Fitting an antibody to the acidic strands of a DUF3060 protein

How does an antibody grip a surface that offers so little to hold? The site on this target, a DUF3060 domain-containing protein from Sphingomonas, consists of short strands and loops rich in glycine, alanine and serine, with acidic side chains scattered among them. Small residues leave backbone exposed and provide little greasy bulk, while carboxylates are costly to bury without a partner. A binder has to cope with both.

The target sequence: MRDVRKLTLMILAPIAAGWAIPAQAQTEFSGAGETSEIHCDGGSVQVEGADNTLVIHGPCKSLSVAGASNRITIALDAQSAIRVEGADNEIRWSAPGKARPKLSVTGAGNRVSRQP

The starting antibody Fv, with heavy and light variable domains: VH: QVQLQHSGGGLEQPGGSLRISCAASGFTVSDYAMSWVRQAPGKGLQWVSTINSSGDRIHYADSVRGRFTVSRDTSKNMVYLQMNSLRVEDTALYYCVKLQGRDRFWGQGTLVTVSS VL: DIQMTQSPATLSVSPGETVTLSCRASQSISRNLAWYRHKAGQAPMILVSGASSRASGAPARFSGSGYGTEFTLTITSLQSEDFAVYYCLQYMSLPDTFGQGTKVEVK

In silico complex, binder last:
């Protein structure tokens, strides 16, 4: 079973003749020892908790991880970012062509690498 | 609806053994991490053990490591705590807890008393 | 294991008062903190998760804040059911760990 919550981030825009700025989806996952598959559909994913195993189907704009010992596979957009807070997380990412995510990794033992 | 029914509590002597059980309904125990948490008389909540959803990672509190074993029987939808080499300080109300996302679902607990 | 320290240990207050409880983690847990109210003879009730997100069914008088290592729970206008023991719980890493509890009792 998966605990996946999807949040739509509404960006406030100047008023323009009845047009609305498209909302960007943000998926939140919180778990402890869970296995799940997530589809980000062009949005972002927030992961919290420990010992989770996740397959995140893209394309994703960003991944943010707060936790320990998570194992994550993610397909990223051409312009993307990964942020990690915690310990011993393993993140394997893919992206179109030669694109690489911006990385921000804090804590010990985290591994962030491109899928073969 | 989630229900966690405890059994097997009782009185035991120091050095003895006891097995307590938790029957789950409303969910499959192998889909979630399951934990044992205890509360000694007049004390706070103390984490005892966790088995993750796949069963390949098991954690124990230092105070019980080597003496207690968590297991489950997925065909009966049961979680067990085998308690060996019991000590007076193991006297507590023991709760079986389902870990789902940020949520923790608790049973009513079963009392284990260890005394001469 | 991540250690959680709560203060004060005991708080004696009158109904209707506003109180603030504190919880400190031994290392950063980001926002991965929950607050529980535990009344004798009942299962613990979650009040707040994600440090500041009030749980479904929790009364509006409960609010949480904090990030990293320092966290607070504020209870405005205490009700009779709020005289209980409060626990913080970190879910940054397994095992989950609790603070030792803060007992809120009637003065």
């Amino acid at each position: 079973m998966r605990d996946v919550r999807k949040l739509t981030l509404m960006i406030l825009a100047p008023i323009a003749a009845g047009w609305a700025i498209p909302a960007q989806a943000q998926t939140e996952f919180s778990g402890a020892g869970e296995t799940s598959e997530i589809h980000c559909d062009g949005g972002s994913v927030q992961v919290e908790g420990a010992d989770n195993t996740l397959v995140i189907h893209g394309p994703c704009k960003s991944l943010s991880v707060a936790g320990a010992s998570n194992r994550i596979t993610i397909a990223l957009d051409a312009q993307s970012a990964i942020r990690v807070e915690g310990a011993d997380n393993e993140i394997r990412w893919s992206a179109p062509g030669k694109a690489r995510p911006k990385l921000s990794v804090t804590g010990a033992g985290n591994r962030v690498s491109r899928q073969p | 609806q989630v229900q966690l029914q405890h059994s097997g509590g009782g009185l035991e002597q120091p050095g003895g053994s006891l097995r307590i059980s938790c029957a789950a309904s409303g969910f499959t125990v192998s889909d979630y991490a399951m934990s044992w948490v205890r509360q000694a008389p007049g004390k706070g909540l103390q984490w005892v053990s966790t088995i993750n959803s796949s069963g390949d990672r098991i954690h124990y509190a230092d105070s019980v490591r080597g003496r207690f074993t968590v297991s489950r029987d997925t065909s009966k939808n049961m979680v067990y705590l085998q308690m060996n080499s019991l000590r007076v300080e193991d006297t507590a109300l023991y709760y079986c807890v389902k870990l789902q996302g940020r949520d923790r679902f608790w049973g009513q607990g079963t009392l284990v008393t260890v005394s001469s | 294991d991540i250690q959680m320290t709560q203060s004060p240990a005991t708080l004696s207050v009158s109904p209707g008062e506003t109180v603030t409880l504190s919880c400190r983690a031994s290392q950063s847990i980001s926002r991965n903190l929950a607050w529980y109210r535990h009344k004798a003879g009942q299962a613990p009730m979650i009040l707040v998760s994600g440090a500041s997100s009030r749980a479904s069914g929790a009364p509006a008088r409960f609010s949480g804040s904090g990030y990293g290592t320092e966290f607070t729970l504020t209870i405005t206008s205490l009700q009779s059911e709020d005289f209980a023991v409060y626990y913080c719980l970190q879910y940054m890493s397994l095992p989950d760990t609790f603070g030792q509890g803060t007992k809120v009792e009637v003065k």

Residues are numbered sequentially along each chain, not by an antibody convention. Every structure and binding outcome described here comes from computation, not measurement. Each mutant is built from, and compared with, the working design, meaning the best one so far.

Were the binder to carry light-chain Y91R, how would it fare against the starting design? Prediction: likely far worse. Tyr91, in CDR-L3, packs against the target's Glu48 and hydrogen-bonds to it. Arginine might seem a natural partner for glutamate, but the mutant yields no reliable bound structure. Light-chain Arg31 and heavy-chain Arg102 already pair with Glu48, so another positive charge may crowd the spot while giving up the ring's packing. Tyr91 stays.

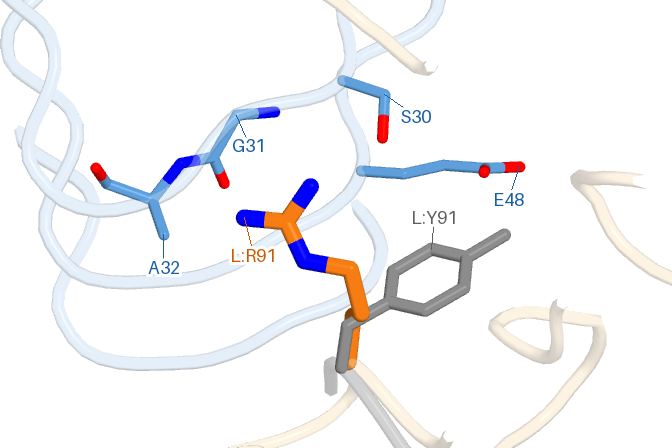
Light-chain Y91R near the target's Ser30, Gly31, Ala32 and Glu48, with the old side chain gray, the new one orange and target residues blue. The close-ups each come from a single predicted structure, whose polar contacts are dashed; the text follows the consensus of the predictions, so the two can differ.

Is binding worse or better with heavy-chain L99D and R102F plus light-chain S30D? Prediction: much worse. In CDR-H3, Leu99 rests on the target's Ala32, and Arg102 forms a salt bridge with Glu48, though it also lies near the like-charged Arg5. Light-chain Ser30, in CDR-L1, only grazes the target's Ala66 and Glu85. The mutant has no dependable placement. Adding negative charge and removing a salt bridge plausibly suits this acidic site badly, but the blame cannot be divided. None of the substitutions is kept.

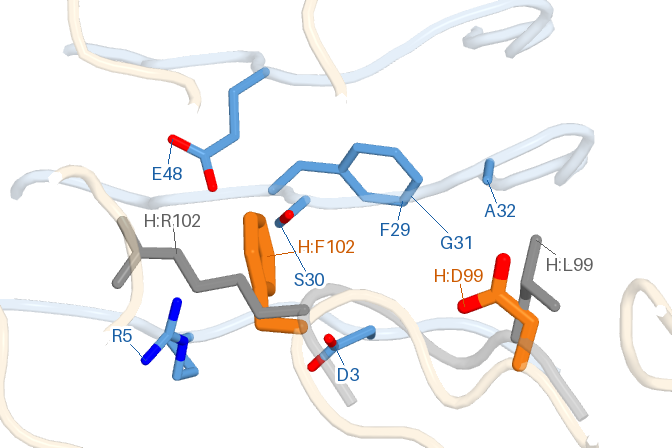
Heavy-chain R102F and L99D overlaid on the working design's pose, near target residues including Arg5, Ala32 and Glu48.

With heavy-chain A33S, is binding tightened or loosened? Prediction: greatly loosened, by the look of it. Ala33, in CDR-H1, packs against the target's Gly33. Serine adds only a hydroxyl, yet no convincing complex emerges. A polar group may be unwelcome in so close a fit, although the contacts hardly explain a loss this large. Alanine remains.

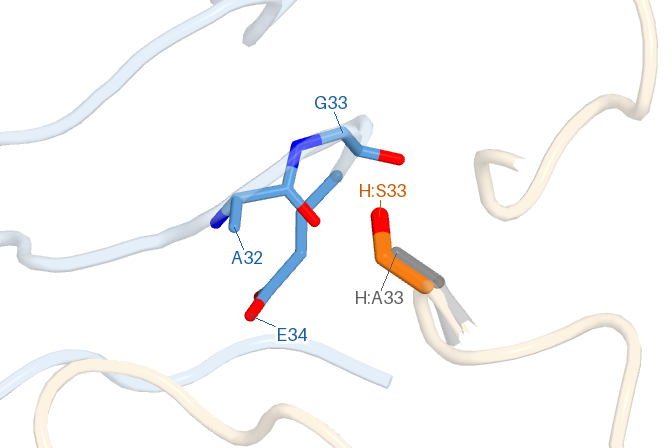
Heavy-chain A33S overlaid on the working design's pose, beside the target's Ala32, Gly33 and Glu34.

Is the effect of light-chain N32Y on affinity positive, negative or null? Prediction: strongly negative. Asn32, in CDR-L1, lies against the target's Glu48 and hydrogen-bonds to the backbone of Ala66. With tyrosine, the binder's position becomes uncertain. The long, rigid ring is probably too big for this space, and the substitution is dropped.

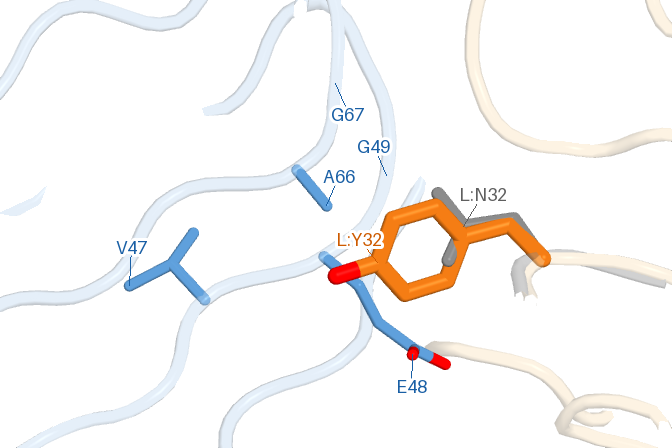
Light-chain N32Y overlaid on the working design's pose, near the target's Glu48, Gly49, Ala66 and Gly67.

Does heavy-chain D31Q raise, lower or preserve binding? Prediction: it roughly preserves it. At this CDR-H1 position, aspartate and glutamine alike just brush the target's Met1. The residue seems too peripheral for its charge to matter much, and the working design is unchanged.

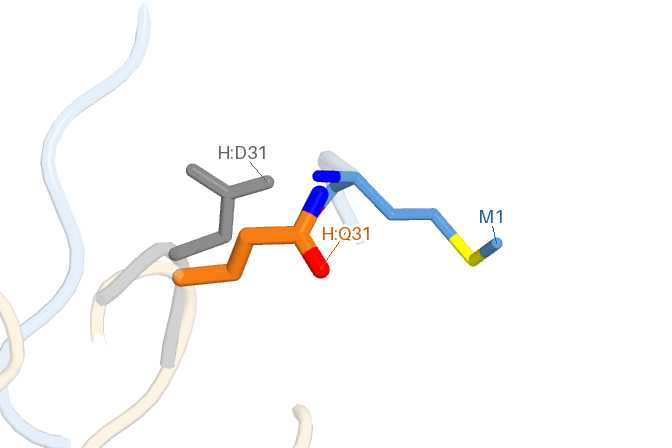
Heavy-chain D31Q beside the target's Met1.

Would the binder bind better or worse after light-chain Y91P? Prediction: far worse, apparently. Proline cannot reproduce tyrosine's hydrogen bond to the target's Glu48, and it constrains the loop backbone. As with arginine, no trustworthy complex forms. The shared loss of the tyrosine suggests that its ring, its hydroxyl or both are needed, so Tyr91 is retained.

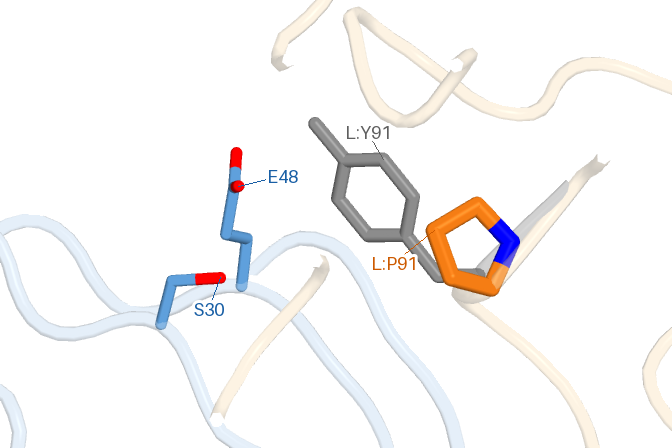
Light-chain Y91P overlaid on the working design's pose, with the target's Ser30 and Glu48.

How would a binder carrying light-chain M92F fare against the working design? Prediction: likely better. Met92, in CDR-L3, covers the target's Ala66 and Gly67 and makes a backbone-to-backbone hydrogen bond with Ala68. Phenylalanine preserves all of this and extends onto Glu85 and Gly86. Glycines leave a strand's surface open, which probably suits a flat ring. Heavy-chain Tyr32 loses its contact with the target's Met1, but the balance is favorable, and M92F joins the working design.

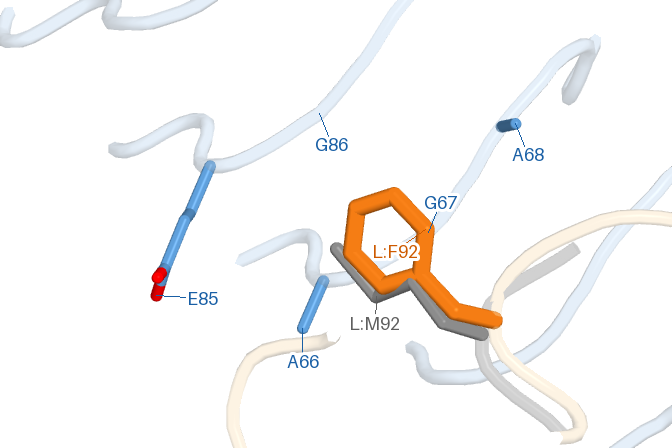
Light-chain M92F against the target's Ala66, Gly67, Ala68, Glu85 and Gly86.

Is binding worse or better with heavy-chain A33Y? Prediction: much worse. Ala33 now makes only glancing contact with the target's Ala32 and Gly33, but the tyrosine mutant finds no reliable way to sit on the target. Since serine also fares badly, this position appears to want something both small and nonpolar. Ala33 stays.

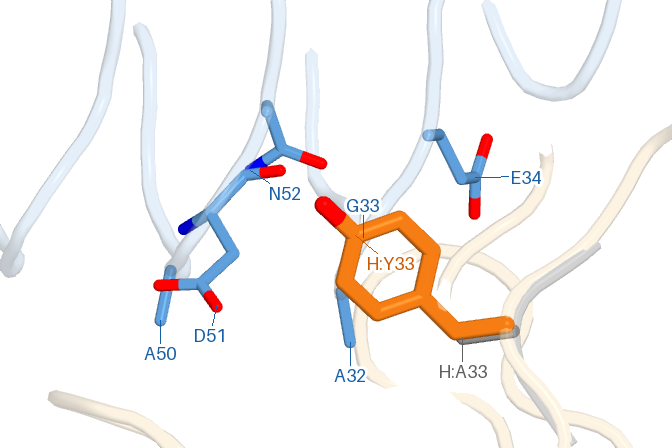
Heavy-chain A33Y overlaid on the working design's pose, among target residues including Ala32, Gly33, Ala50 and Asp51.

With light-chain N32L, is binding tightened or loosened? Prediction: tightened, by the look of it. Asparagine's hydrogen bond to the backbone of the target's Ala66 gives way to leucine packing on both Glu48 and Ala66. Nearby, light-chain Phe92 trades its packing on Ala66 for Ala68. Leucine is close to asparagine in size, so it plausibly fills a space that tyrosine overfills, and here a snug nonpolar fit seems worth more than the hydrogen bond. N32L is carried forward.

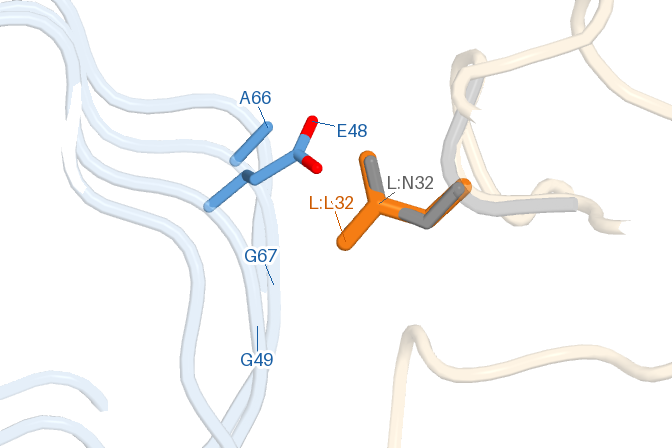
Light-chain N32L with the target's Glu48, Gly49, Ala66 and Gly67.

Is the effect of heavy-chain D56W on affinity positive, negative or null? Prediction: negative. In the working design, Asp56 of CDR-H2 forms a salt bridge with the target's Arg71. Tryptophan packs against that arginine but cannot balance its charge. The ion pair is evidently the more useful contact, perhaps because heavy-chain Arg57 puts another positive charge nearby. Asp56 is kept.

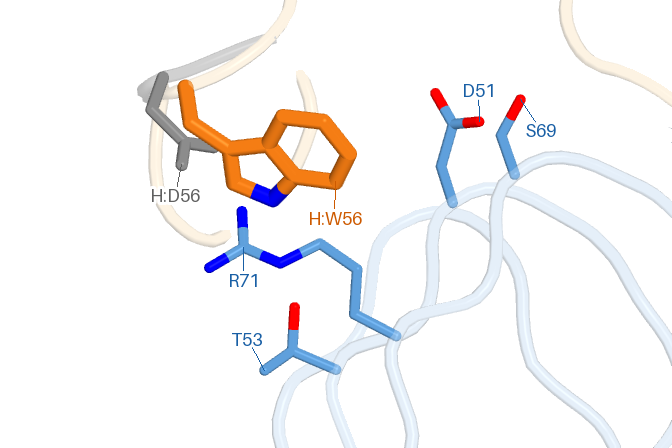
Heavy-chain D56W near the target's Asp51, Thr53, Ser69 and Arg71.

Does heavy-chain S53N raise, lower or preserve binding? Prediction: it more or less preserves it. Ser53, in CDR-H2, hydrogen-bonds to the backbone of the target's Gly33 through both its backbone and its side chain. Asparagine keeps the backbone bond, loses the other and packs on Glu34, while heavy-chain Arg102 gains packing on the target's Glu48. The gains and losses appear to cancel, so the working design keeps serine.

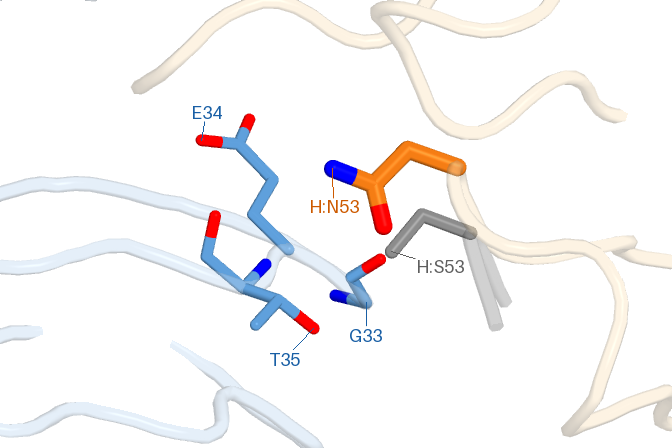
Heavy-chain S53N beside the target's Gly33, Glu34 and Thr35.

Would the binder bind better or worse after heavy-chain G101P? Prediction: worse, apparently. Gly101, in CDR-H3, hydrogen-bonds through its backbone to the target's Glu34. Proline has no amide hydrogen to donate and merely skims the target's Ser30. Heavy-chain Arg57 also loses its hydrogen bond to the backbone of the target's Ser69, hinting at a wider shift in the fit. Glycine remains.

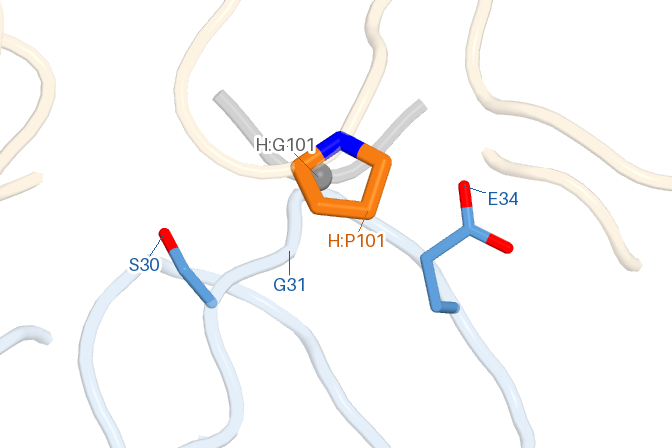
Heavy-chain G101P near the target's Ser30, Gly31 and Glu34.

Were the binder to carry heavy-chain V29F, S53N and D103Y together, how would it fare? Prediction: likely better than the working design. Position 29 in CDR-H1 and position 103 in CDR-H3 make no lasting target contact before or after. Asn53 again holds the backbone of the target's Gly33 and packs on Glu34, and now also hydrogen-bonds to Thr35. Heavy-chain Tyr32 gains packing on the target's Arg2 and Glu34, and heavy-chain Arg102 gains a backbone hydrogen bond to the target's Ser30.

Because S53N alone makes little difference, one or both of its companions probably contribute, perhaps by reshaping the loops or by shedding a negative charge. Their roles cannot be separated, and all three enter the working design.

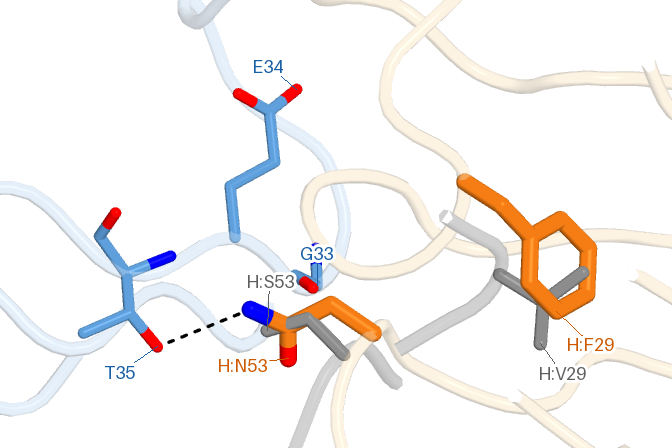
Heavy-chain S53N and V29F, with the target's Gly33, Glu34 and Thr35.

Is binding worse or better with heavy-chain H59P plus light-chain F92N and L94F? Prediction: much worse. His59, in CDR-H2, hydrogen-bonds to the target's Asp51, while Leu94, in CDR-L3, packs on Ala50 and Asp51. Phe92 spans the target's Gly67, Ala68, Glu85 and Gly86. The mutant has no credible bound arrangement. It disturbs the surroundings of Asp51 and removes a useful ring at once, so no single cause can be named. The set is discarded.

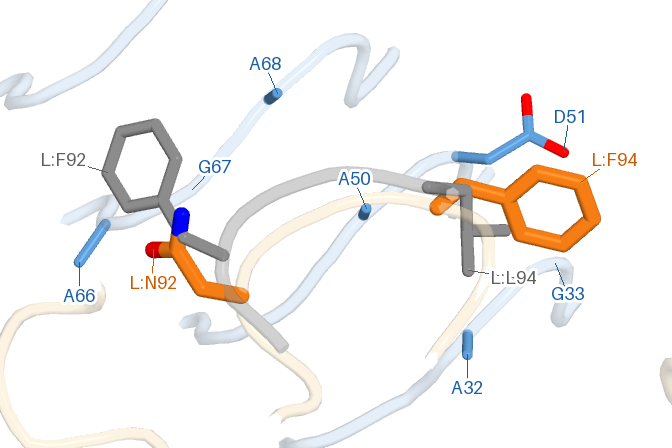
Light-chain F92N and L94F near target residues including Ala50, Asp51, Gly67 and Ala68.

With heavy-chain R57N, L99G and Y103F, is binding tightened or loosened? Prediction: greatly loosened, it seems. Arg57, in CDR-H2, forms a salt bridge with the target's Asp51, hydrogen-bonds to the backbone of Ser69, and packs on Asp51 and the like-charged Arg71. Leu99 covers the target's Ala32, while Tyr103 has no regular target contact. No dependable complex results. Shortening both Arg57 and Leu99 is a plausible cause, though neither is tested alone, and nothing is carried forward.

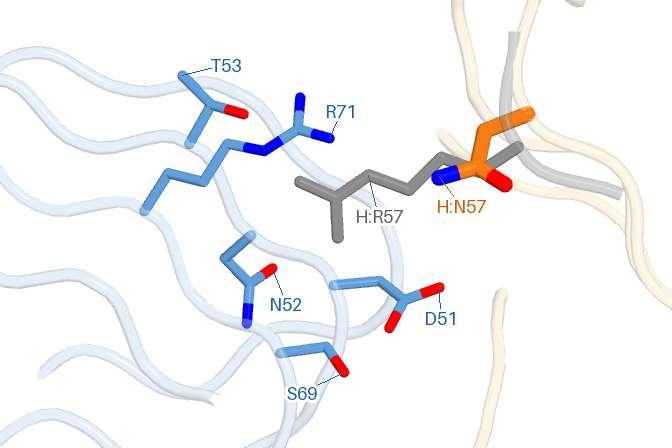
Heavy-chain R57N overlaid on the working design's pose, near the target's Asp51, Ser69 and Arg71.

Is the effect of light-chain F92W on affinity positive, negative or null? Prediction: negative. Tryptophan keeps the backbone hydrogen bond to the target's Ala68 and still covers Gly67, Glu85 and Gly86, but it loses phenylalanine's packing on Ala68. The larger ring seems to fit less closely on a patch where phenylalanine also outdoes methionine. Phe92 stays.

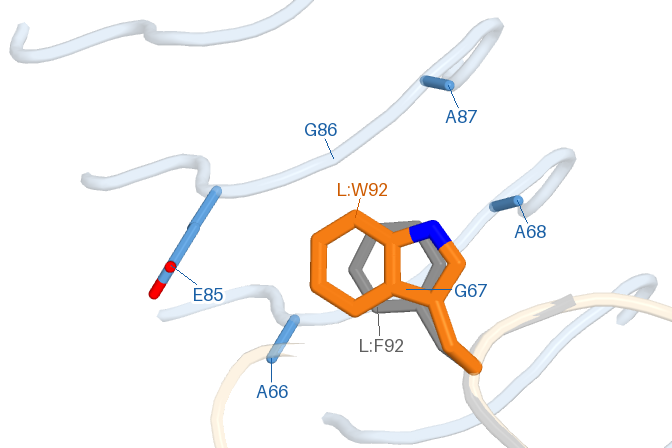
Light-chain F92W against target residues including Gly67, Ala68, Glu85 and Gly86.

The best design overall carries heavy-chain V29F, S53N and D103Y with light-chain N32L and M92F. It is predicted to bind far better than the starting antibody, and its interface is modelled with confidence.

Its sequences: VH: QVQLQHSGGGLEQPGGSLRISCAASGFTFSDYAMSWVRQAPGKGLQWVSTINNSGDRIHYADSVRGRFTVSRDTSKNMVYLQMNSLRVEDTALYYCVKLQGRYRFWGQGTLVTVSS VL: DIQMTQSPATLSVSPGETVTLSCRASQSISRLLAWYRHKAGQAPMILVSGASSRASGAPARFSGSGYGTEFTLTITSLQSEDFAVYYCLQYFSLPDTFGQGTKVEVK

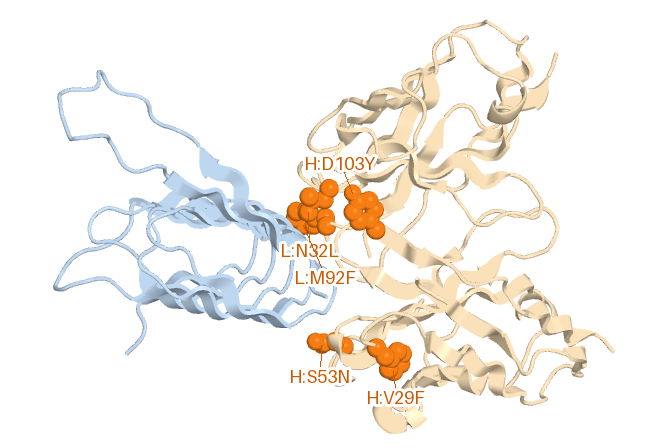
The whole final complex, with the target pale blue, the binder pale orange and the side chains that differ from the start shown as orange spheres.

What, then, does this target want? Over its small residues, the predictions favor nonpolar side chains of closely matched size: phenylalanine at light-chain 92 and leucine at light-chain 32, with light-chain Leu94 and heavy-chain Leu99 supplying further packing. Backbone hydrogen bonds anchor the modelled complex, running from heavy-chain Asn53, Gly101 and Arg102 to the target's Gly33, Glu34 and Ser30, respectively, and from light-chain Phe92 to Ala68.

The favored design also gives the target's carboxylates partners. Heavy-chain Arg102 and light-chain Arg31 meet Glu48, heavy-chain Arg57 and His59 meet Asp51, and light-chain Ser30 and Tyr67 meet Glu85. Light-chain Tyr91 and heavy-chain Ala33 and Asp56 are not prominent among the final contacts, yet every replacement tried for them is predicted to weaken binding.

The predictions argue against oversized rings at light-chain 32 and 92, added bulk or polarity at heavy-chain 33, proline at heavy-chain 101 or light-chain 91, and further positive charge at light-chain 91. On this surface, a close fit is expected to count for more than a larger side chain.